Mutating a nanobody against a ChrR cupin-like domain

The target was a ChrR cupin-like domain-containing protein from Opisthokonta.

Target sequence: MSFGLKQFEFHNPVGWRQISPGIEELTLNDDGNGRRTVLQKYAPGASTSIVHEHTYFEEVYLAEGSLTDITLNQTWQKGAYAFRHPGMKHGPYISVNGCVMFVVSTPSSN

Starting nanobody, numbered sequentially along the chain: EVQLVESGGGLVQAGGSLRLSCVASGIITDSNAMAWYRQPPGNERDWVATIYRSTLYYADSVKGRFTVSRDNAKNTLYLQMNSLEPEDTATYYCWDNDNKIWGQGTLVTVSS

Predicted structure:
């Protein structure tokens, strides 16, 4: 893994890409081998499907707004953190008022 | 493969009501998150309401006036719209979140 040595950078807002209705993603770091760091932005009402098992570790920090786990009918607020192991099933989610999440994906084989 | 067809739109006076229907041509189940969106003239699509199993979610602008429901036996999603306002004028779209499919839309015009 090669790291940039700059301490802080501004991210260009034109780098956001829509990945589904109401959900945009901004890539912050991607090594091309499964190590990714992104921001995800949910507009009000944006939702996900039930996530199938994935083969990587996933960490999520809820930086702004709120996210509701529809299955549990439980809402998480700014400051919430989730660590998901490969194969873990979770969601689906809806963000009634919108949110921003910081998401890190890490390959399961180190 | 799944197609969604909206109906029930039309011209209605402010304060009136309409019921929109969205019929799916393929299999949908309670585990499908289904939603209504609307696109006012010259604007982007805005979320209106979502149903997943028995749980309902609404945008603040329609809460208390609109009701989303589903009849799985008929593969149909409904939107009951009451106390309509001119600002509700839009093309209304059905969205299947799991299959990532939009309907073609049905126009609702609310006159003052």
């Amino acid at each position: 893994m090669s790291f940039g040595l700059k301490q802080f950078e501004f991210h260009n807002p034109v780098g956001w890409r829509q990945i589904s209705p109401g959900i945009e993603e901004l890539t912050l770091n991607d090594d091309g081998n499964g190590r990714r760091t992104v921001l995800q932005k949910y507009a009000p009402g944006a939702s996900t499907s039930i996530v199938h098992e994935h083969t990587y570790f996933e960490e999520v920090y809820l930086a702004e707004g709120s996210l509701t786990d529809i299955t549990l009918n439980q809402t998480w607020q700014k400051g919430a953190y989730a660590f998901r192991h490969p194969g873990m099933k979770h969601g689906p989610y809806i963000s009634v008022n919108g949110c921003v999440m910081f998401v890190v994906s890490t390959p399961s084989s180190n | 493969e799944v197609q969604l067809v909206e109906s029930g739109g039309g011209l209605v006076q402010a304060g009136g009501s309409l019921r929109l229907s969205c019929v799916a041509s393929g299999i949908i189940t309670d585990s499908n998150a289904m939603a209504w969106y609307r696109q006012p003239p010259g604007n982007e699509r805005d979320w209106v309401a979502t149903i997943y199993r028995s749980t309902l979610y609404y945008a603040d602008s329609v809460k208390g006036r609109f009701t989303v429901s589903r009849d799985n036996a008929k593969n149909t999603l409904y939107l009951q719209m009451n106390s309509l306002e001119p600002e509700d004028t839009a093309t209304y779209y059905c969205w299947d979140n799991d299959n990532k499919i939009w309907g073609q839309g049905t126009l609702v015009t609310v006159s003052s």

All structures and binding changes here were computational predictions, and none was measured.

We begin with Y57E/Y58F/K100R, which underperformed the starting design in silico. In that first parent, the nanobody's Tyr57, in CDR2, lay across the target's Thr68, Ile70, Ile94 and Val96, while its Tyr58 and Lys100 only grazed the surface. The variant could not be placed with confidence. A charged glutamate on that largely hydrophobic patch was the likeliest problem, though the mutations were not tested separately.

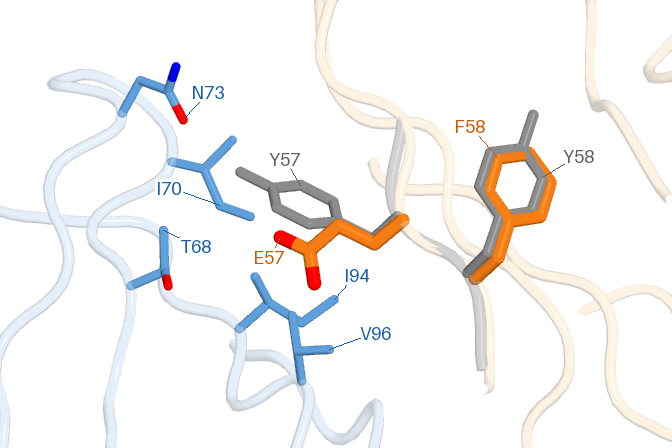
Y57E/Y58F laid onto the parent's pose near target Thr68, Ile70, Ile94 and Val96, with old side chains gray, new ones orange and target residues blue. The close-ups each come from a single predicted structure, whose polar contacts are dashed; some don't hold up in repeat predictions, and the text doesn't count them.

N32S/Y57F/D98Y outperformed the parent in silico and took its place. The nanobody's Phe57 covered the same patch as the tyrosine, so the hydroxyl appeared dispensable. In CDR3, Tyr98 traded the aspartate's hydrogen bond to target Ser49 for packing against target Ile50, and neighboring Asn97 settled against that serine. Position 32, in CDR1, made no lasting contact before or after. Either aromatic change could have helped.

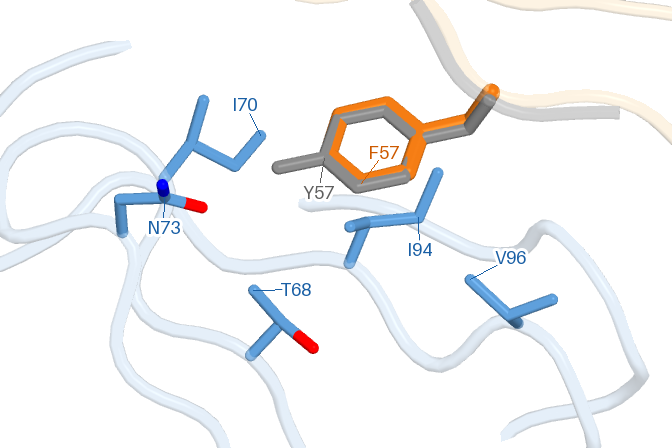
Y57F beside target Thr68, Ile70, Ile94 and Val96.

With F57L/N97F/Y98F, the nanobody underperformed by a wide margin in silico, and no reliable pose emerged. The parent's Asn97 had hydrogen-bonded to target Ser47 and to the backbone there and at Thr48, which a phenylalanine side chain cannot do. Leucine also offered less surface than the ring at nanobody position 57. Both losses probably mattered more than the missing hydroxyl at 98.

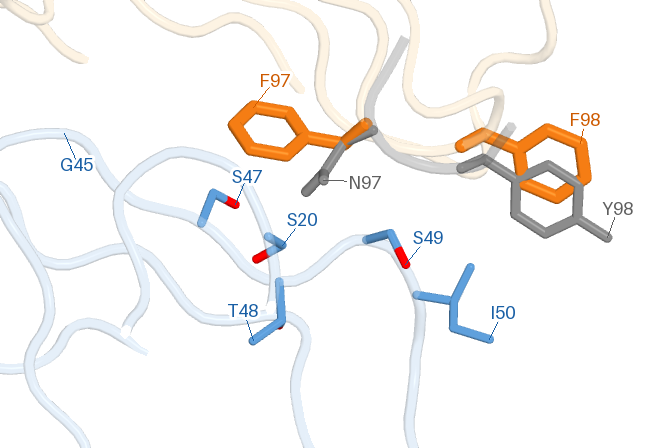
N97F/Y98F near target Ser47, Thr48, Ser49 and Ile50.

T50N/Y52K/Y58W also heavily underperformed in silico, leaving its placement uncertain. The parent's Thr50 had rested on target Ile94, and its Tyr52 on target Ile70 and Pro92. An amide and a charged amine were plausibly poor partners for those nonpolar residues, and the tryptophan added bulk where the parent only brushed target Val96.

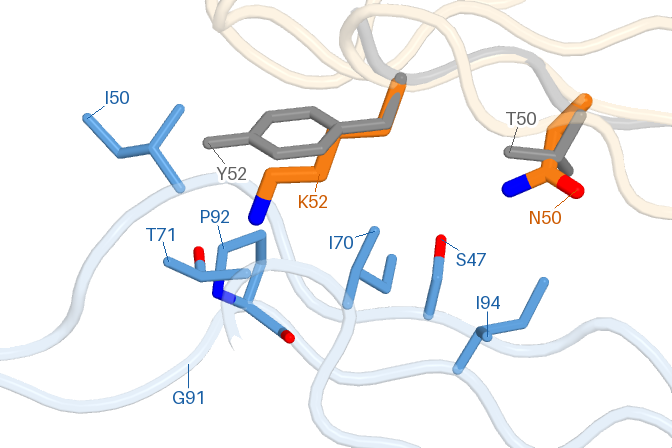
Y52K/T50N laid onto the parent's pose near target Ile70, Pro92 and Ile94.

Next, N97V/Y98D underperformed the parent in silico. There was no dependable pose to inspect. Aspartate at 98 had already been accommodated in the starting nanobody, so suspicion fell on Val97, which lacked the amide that bonded to the target around Ser47.

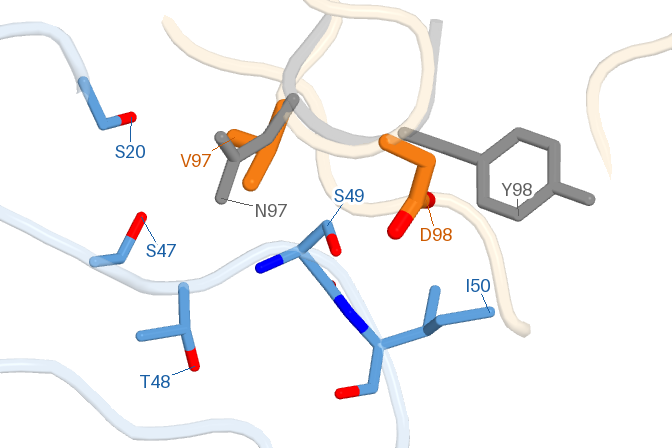
N97V/Y98D laid onto the parent's pose near target Ser47, Thr48, Ser49 and Ile50.

The variant Y52P/F57N/Y98G underperformed severely in silico. It removed the nanobody rings that had covered target Ile50, Ile70, Pro92, Ile94 and Val96, and the model found no convincing arrangement. Lost hydrophobic packing was a reasonable explanation, and proline may also have distorted CDR2.

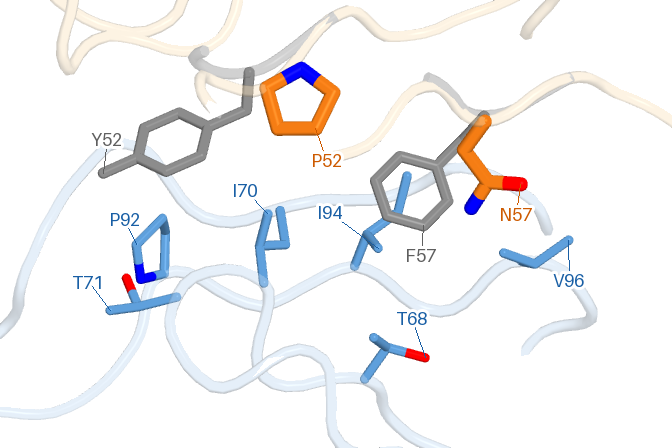
F57N/Y52P laid onto the parent's pose near target Ile70, Pro92, Ile94 and Val96.

For Y52D/F57W/K100Y, the in silico result was marked underperformance, again without a trustworthy pose. Aspartate brought charge to the nanobody position facing target Ile70 and Pro92, while tryptophan may have been too large to replace Phe57. The parent's Lys100 had only skimmed target Ser20 and Ser49, so the tyrosine's effect was hard to judge.

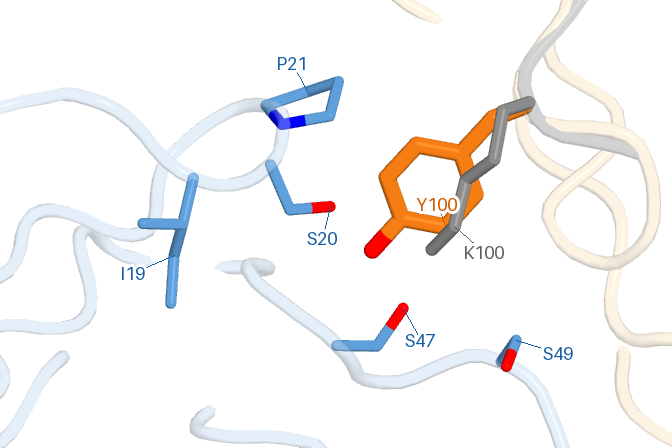
K100Y laid onto the parent's pose near target Ser20, Pro21 and Ser49.

N97Y/K100Y greatly underperformed in silico as well, and its position on the target was unresolved. With CDR2 untouched, the damage traced to the CDR3 pair. A long tyrosine probably could not reproduce the short-range hydrogen bonds of the nanobody's Asn97, although Tyr100 may have shared the blame.

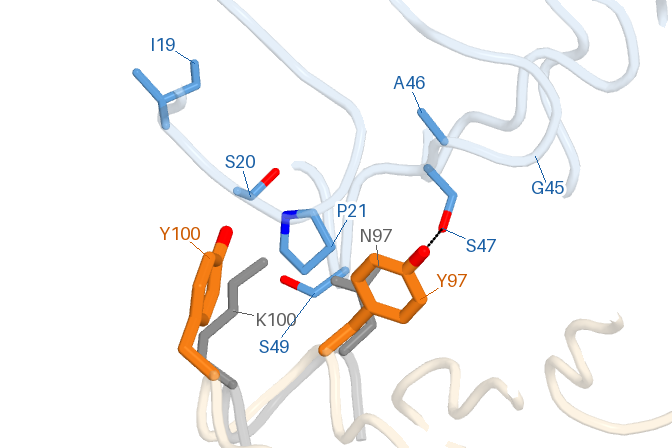
N97Y/K100Y near target Ser20, Pro21, Ser47 and Ser49.

Y52F/L56T outperformed by a wide margin in silico and became the parent. The nanobody's Phe52 kept the contacts with target Ile70 and Pro92 and also reached Ile50, while its Asn97 stopped packing on target Ser49. Shedding the hydroxyl may have let the ring sit better among nonpolar side chains. Position 56 had no persistent target contact as either residue, but an indirect benefit from the threonine remained possible.

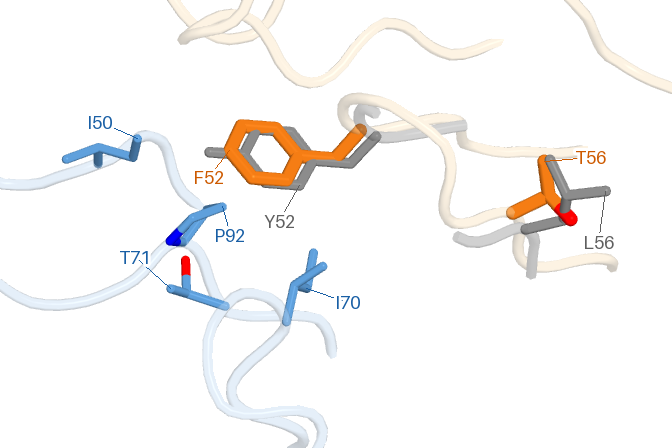
Y52F/L56T near target Ile50, Ile70 and Pro92.

Against this parent, F52Y/T55I/F57G underperformed badly in silico and gave no credible pose. Tyrosine at 52 had been tolerated earlier, and isoleucine could in principle have kept the contact that the nanobody's Thr55 made with target Ile70. The likeliest culprit was Gly57, which left no side chain to cover target Ile94 and Val96.

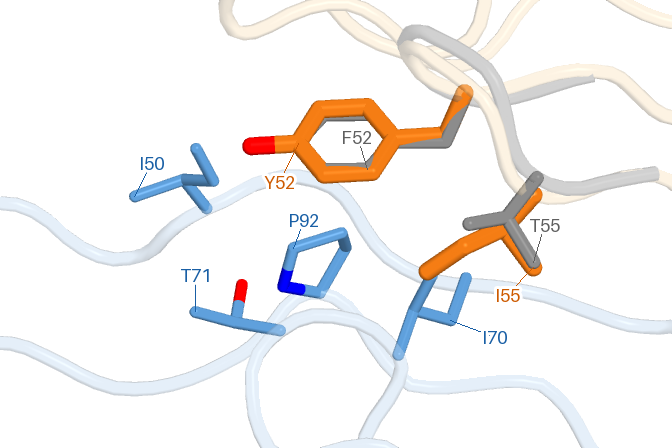
F52Y/T55I laid onto the parent's pose near target Ile50, Ile70 and Pro92.

S54D/T55L/N99R strongly underperformed in silico. The nanobody's Leu55 still touched target Ile70, and positions 54 and 99 made no stable contact before or after. Its Phe57 did lose touch with target Thr68, but that small change hardly explained so large a drop.

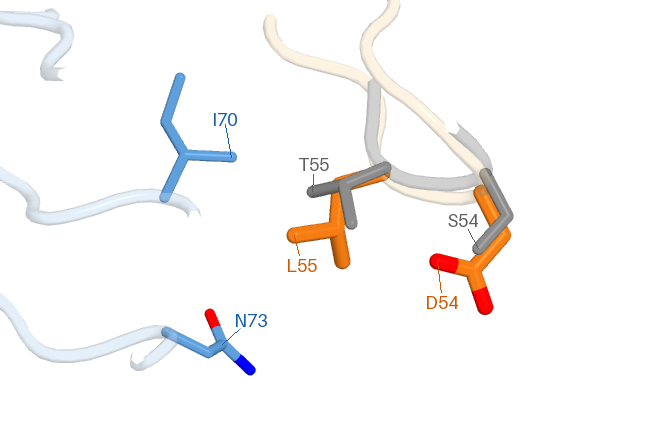
T55L/S54D near target Ile70 and Asn73.

Then came F52I/F57Y/Y58F, which underperformed in silico. The nanobody's Ile52 held target Ile70 but gave up Ile50 and Pro92. Its Tyr57 kept only target Ile94 and Val96, its framework Trp47 lost Ile94, and position 58 stayed marginal. Since Tyr57 had covered the whole patch in the starting design, the smaller, branched residue at 52 may have unsettled the surrounding packing.

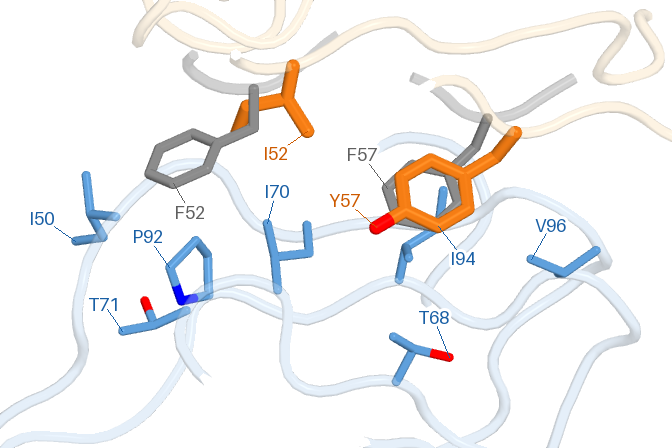
F57Y/F52I near target Ile50, Thr68, Ile70, Pro92 and Ile94.

F52M/Y58D/N97T likewise underperformed the parent in silico. The nanobody's Met52 retained target Ile70 and Pro92 but missed Ile50, and Asp58 still only grazed target Val96. Its Thr97 packed on target Thr48 and Ser49, with a backbone hydrogen bond to the latter, but lost the asparagine's bonds to Ser47 and the Thr48 backbone. These substitutes apparently made up for only part of what was removed.

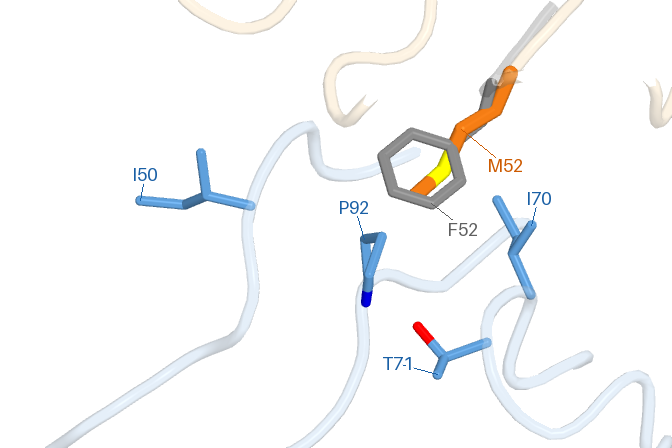
F52M near target Ile50, Ile70 and Pro92.

A large in silico underperformance followed S31P/F52W/Y98H. The nanobody's Trp52 packed on target Ile70 and Pro92 but, despite its size, not on Ile50. Its Pro31 lost the serine's faint touch on that isoleucine, and position 98 merely shifted a glancing contact from target Ser49 to Ile50. An oversized ring or a stiffened CDR1 could have added to these modest losses.

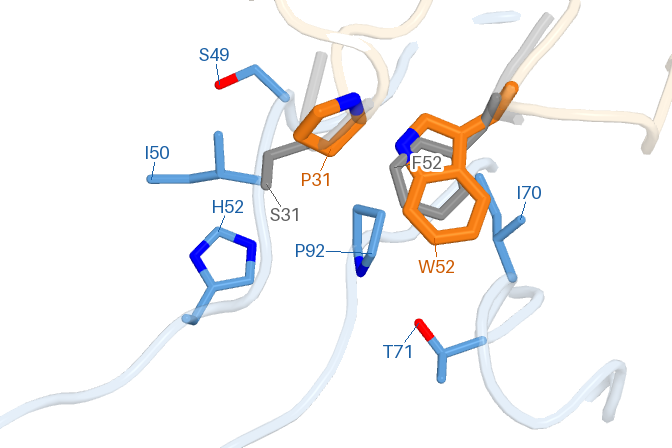
F52W/S31P near target Ile50, Ile70 and Pro92.

F52L/F57V/Y98H underperformed steeply in silico. The nanobody's Val57 reached only target Ile94, its Leu52 lost target Ile50, and His98 stayed peripheral. Its Asn97 exchanged a hydrogen bond to target Ser47 for packing on Ser49. A new bond from nanobody Arg53 to target Thr71 did not rescue the variant, suggesting that broad aromatic coverage mattered more.

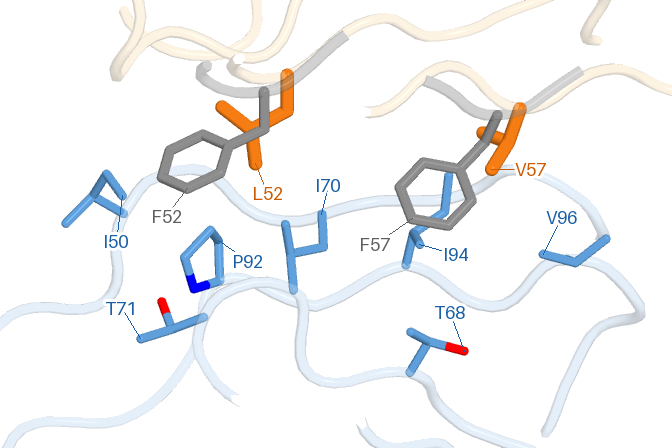
F57V/F52L near target Ile50, Thr68, Ile70, Ile94 and Val96.

A33L/F52Y/Y98D outperformed the parent in silico and was kept. In CDR1, Leu33 reached target Ser47 and Pro92, where alanine had made no lasting contact. The nanobody's restored Tyr52 held target Ile70 and Pro92 without Ile50, and its restored Asp98 hydrogen-bonded to target Ser49. Asn97 also bonded to that serine, giving up target Ser47 and Thr48. The leucine's added packing was an attractive explanation, but it was not isolated. The result also showed that the Ile50 contact at position 52 was not essential.

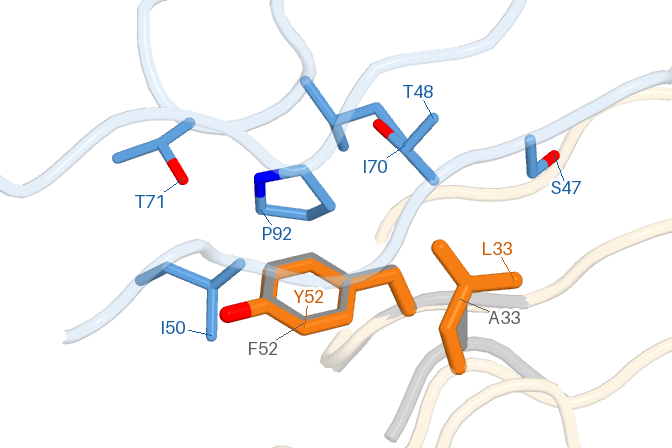
F52Y/A33L near target Ser47, Ile50, Ile70 and Pro92.

That variant was the best overall. It carried N32S/A33L/L56T/Y57F relative to the starting design and far outperformed it in silico, with a moderately confident predicted interface.

Final sequence: EVQLVESGGGLVQAGGSLRLSCVASGIITDSSLMAWYRQPPGNERDWVATIYRSTTFYADSVKGRFTVSRDNAKNTLYLQMNSLEPEDTATYYCWDNDNKIWGQGTLVTVSS

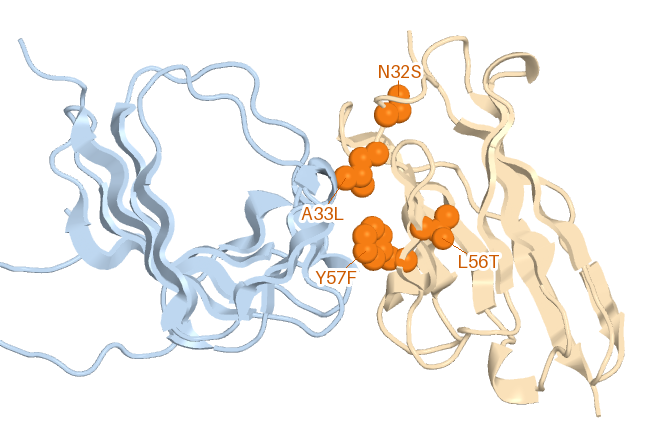
The final complex, with the target pale blue, the nanobody pale orange and side chains that differ from the start as orange spheres.

So what did this target want? The predictions favored a broad hydrophobic face, with phenylalanine at nanobody position 57 over target Thr68, Ile70, Ile94 and Val96, and phenylalanine or tyrosine at 52 over target Ile70 and Pro92. Around these, the nanobody's Leu33 reached target Ser47 and Pro92, its Thr50 and Thr55 met Ile94 and Ile70, and its Trp47 covered Pro44, Gly45, Ile94 and Val96. Its Trp95 and Trp102 rested on target Pro21, though neither they nor Trp47 were ever varied.

At the polar stretch from target Ser47 to Ser49, the predictions favored asparagine at nanobody position 97, with aspartate or tyrosine at 98. They disfavored variants that replaced Asn97, or that put charged, small, aliphatic or tryptophan side chains at 52 or 57. Because mutations always came in groups, these remained inferred preferences about predicted binding.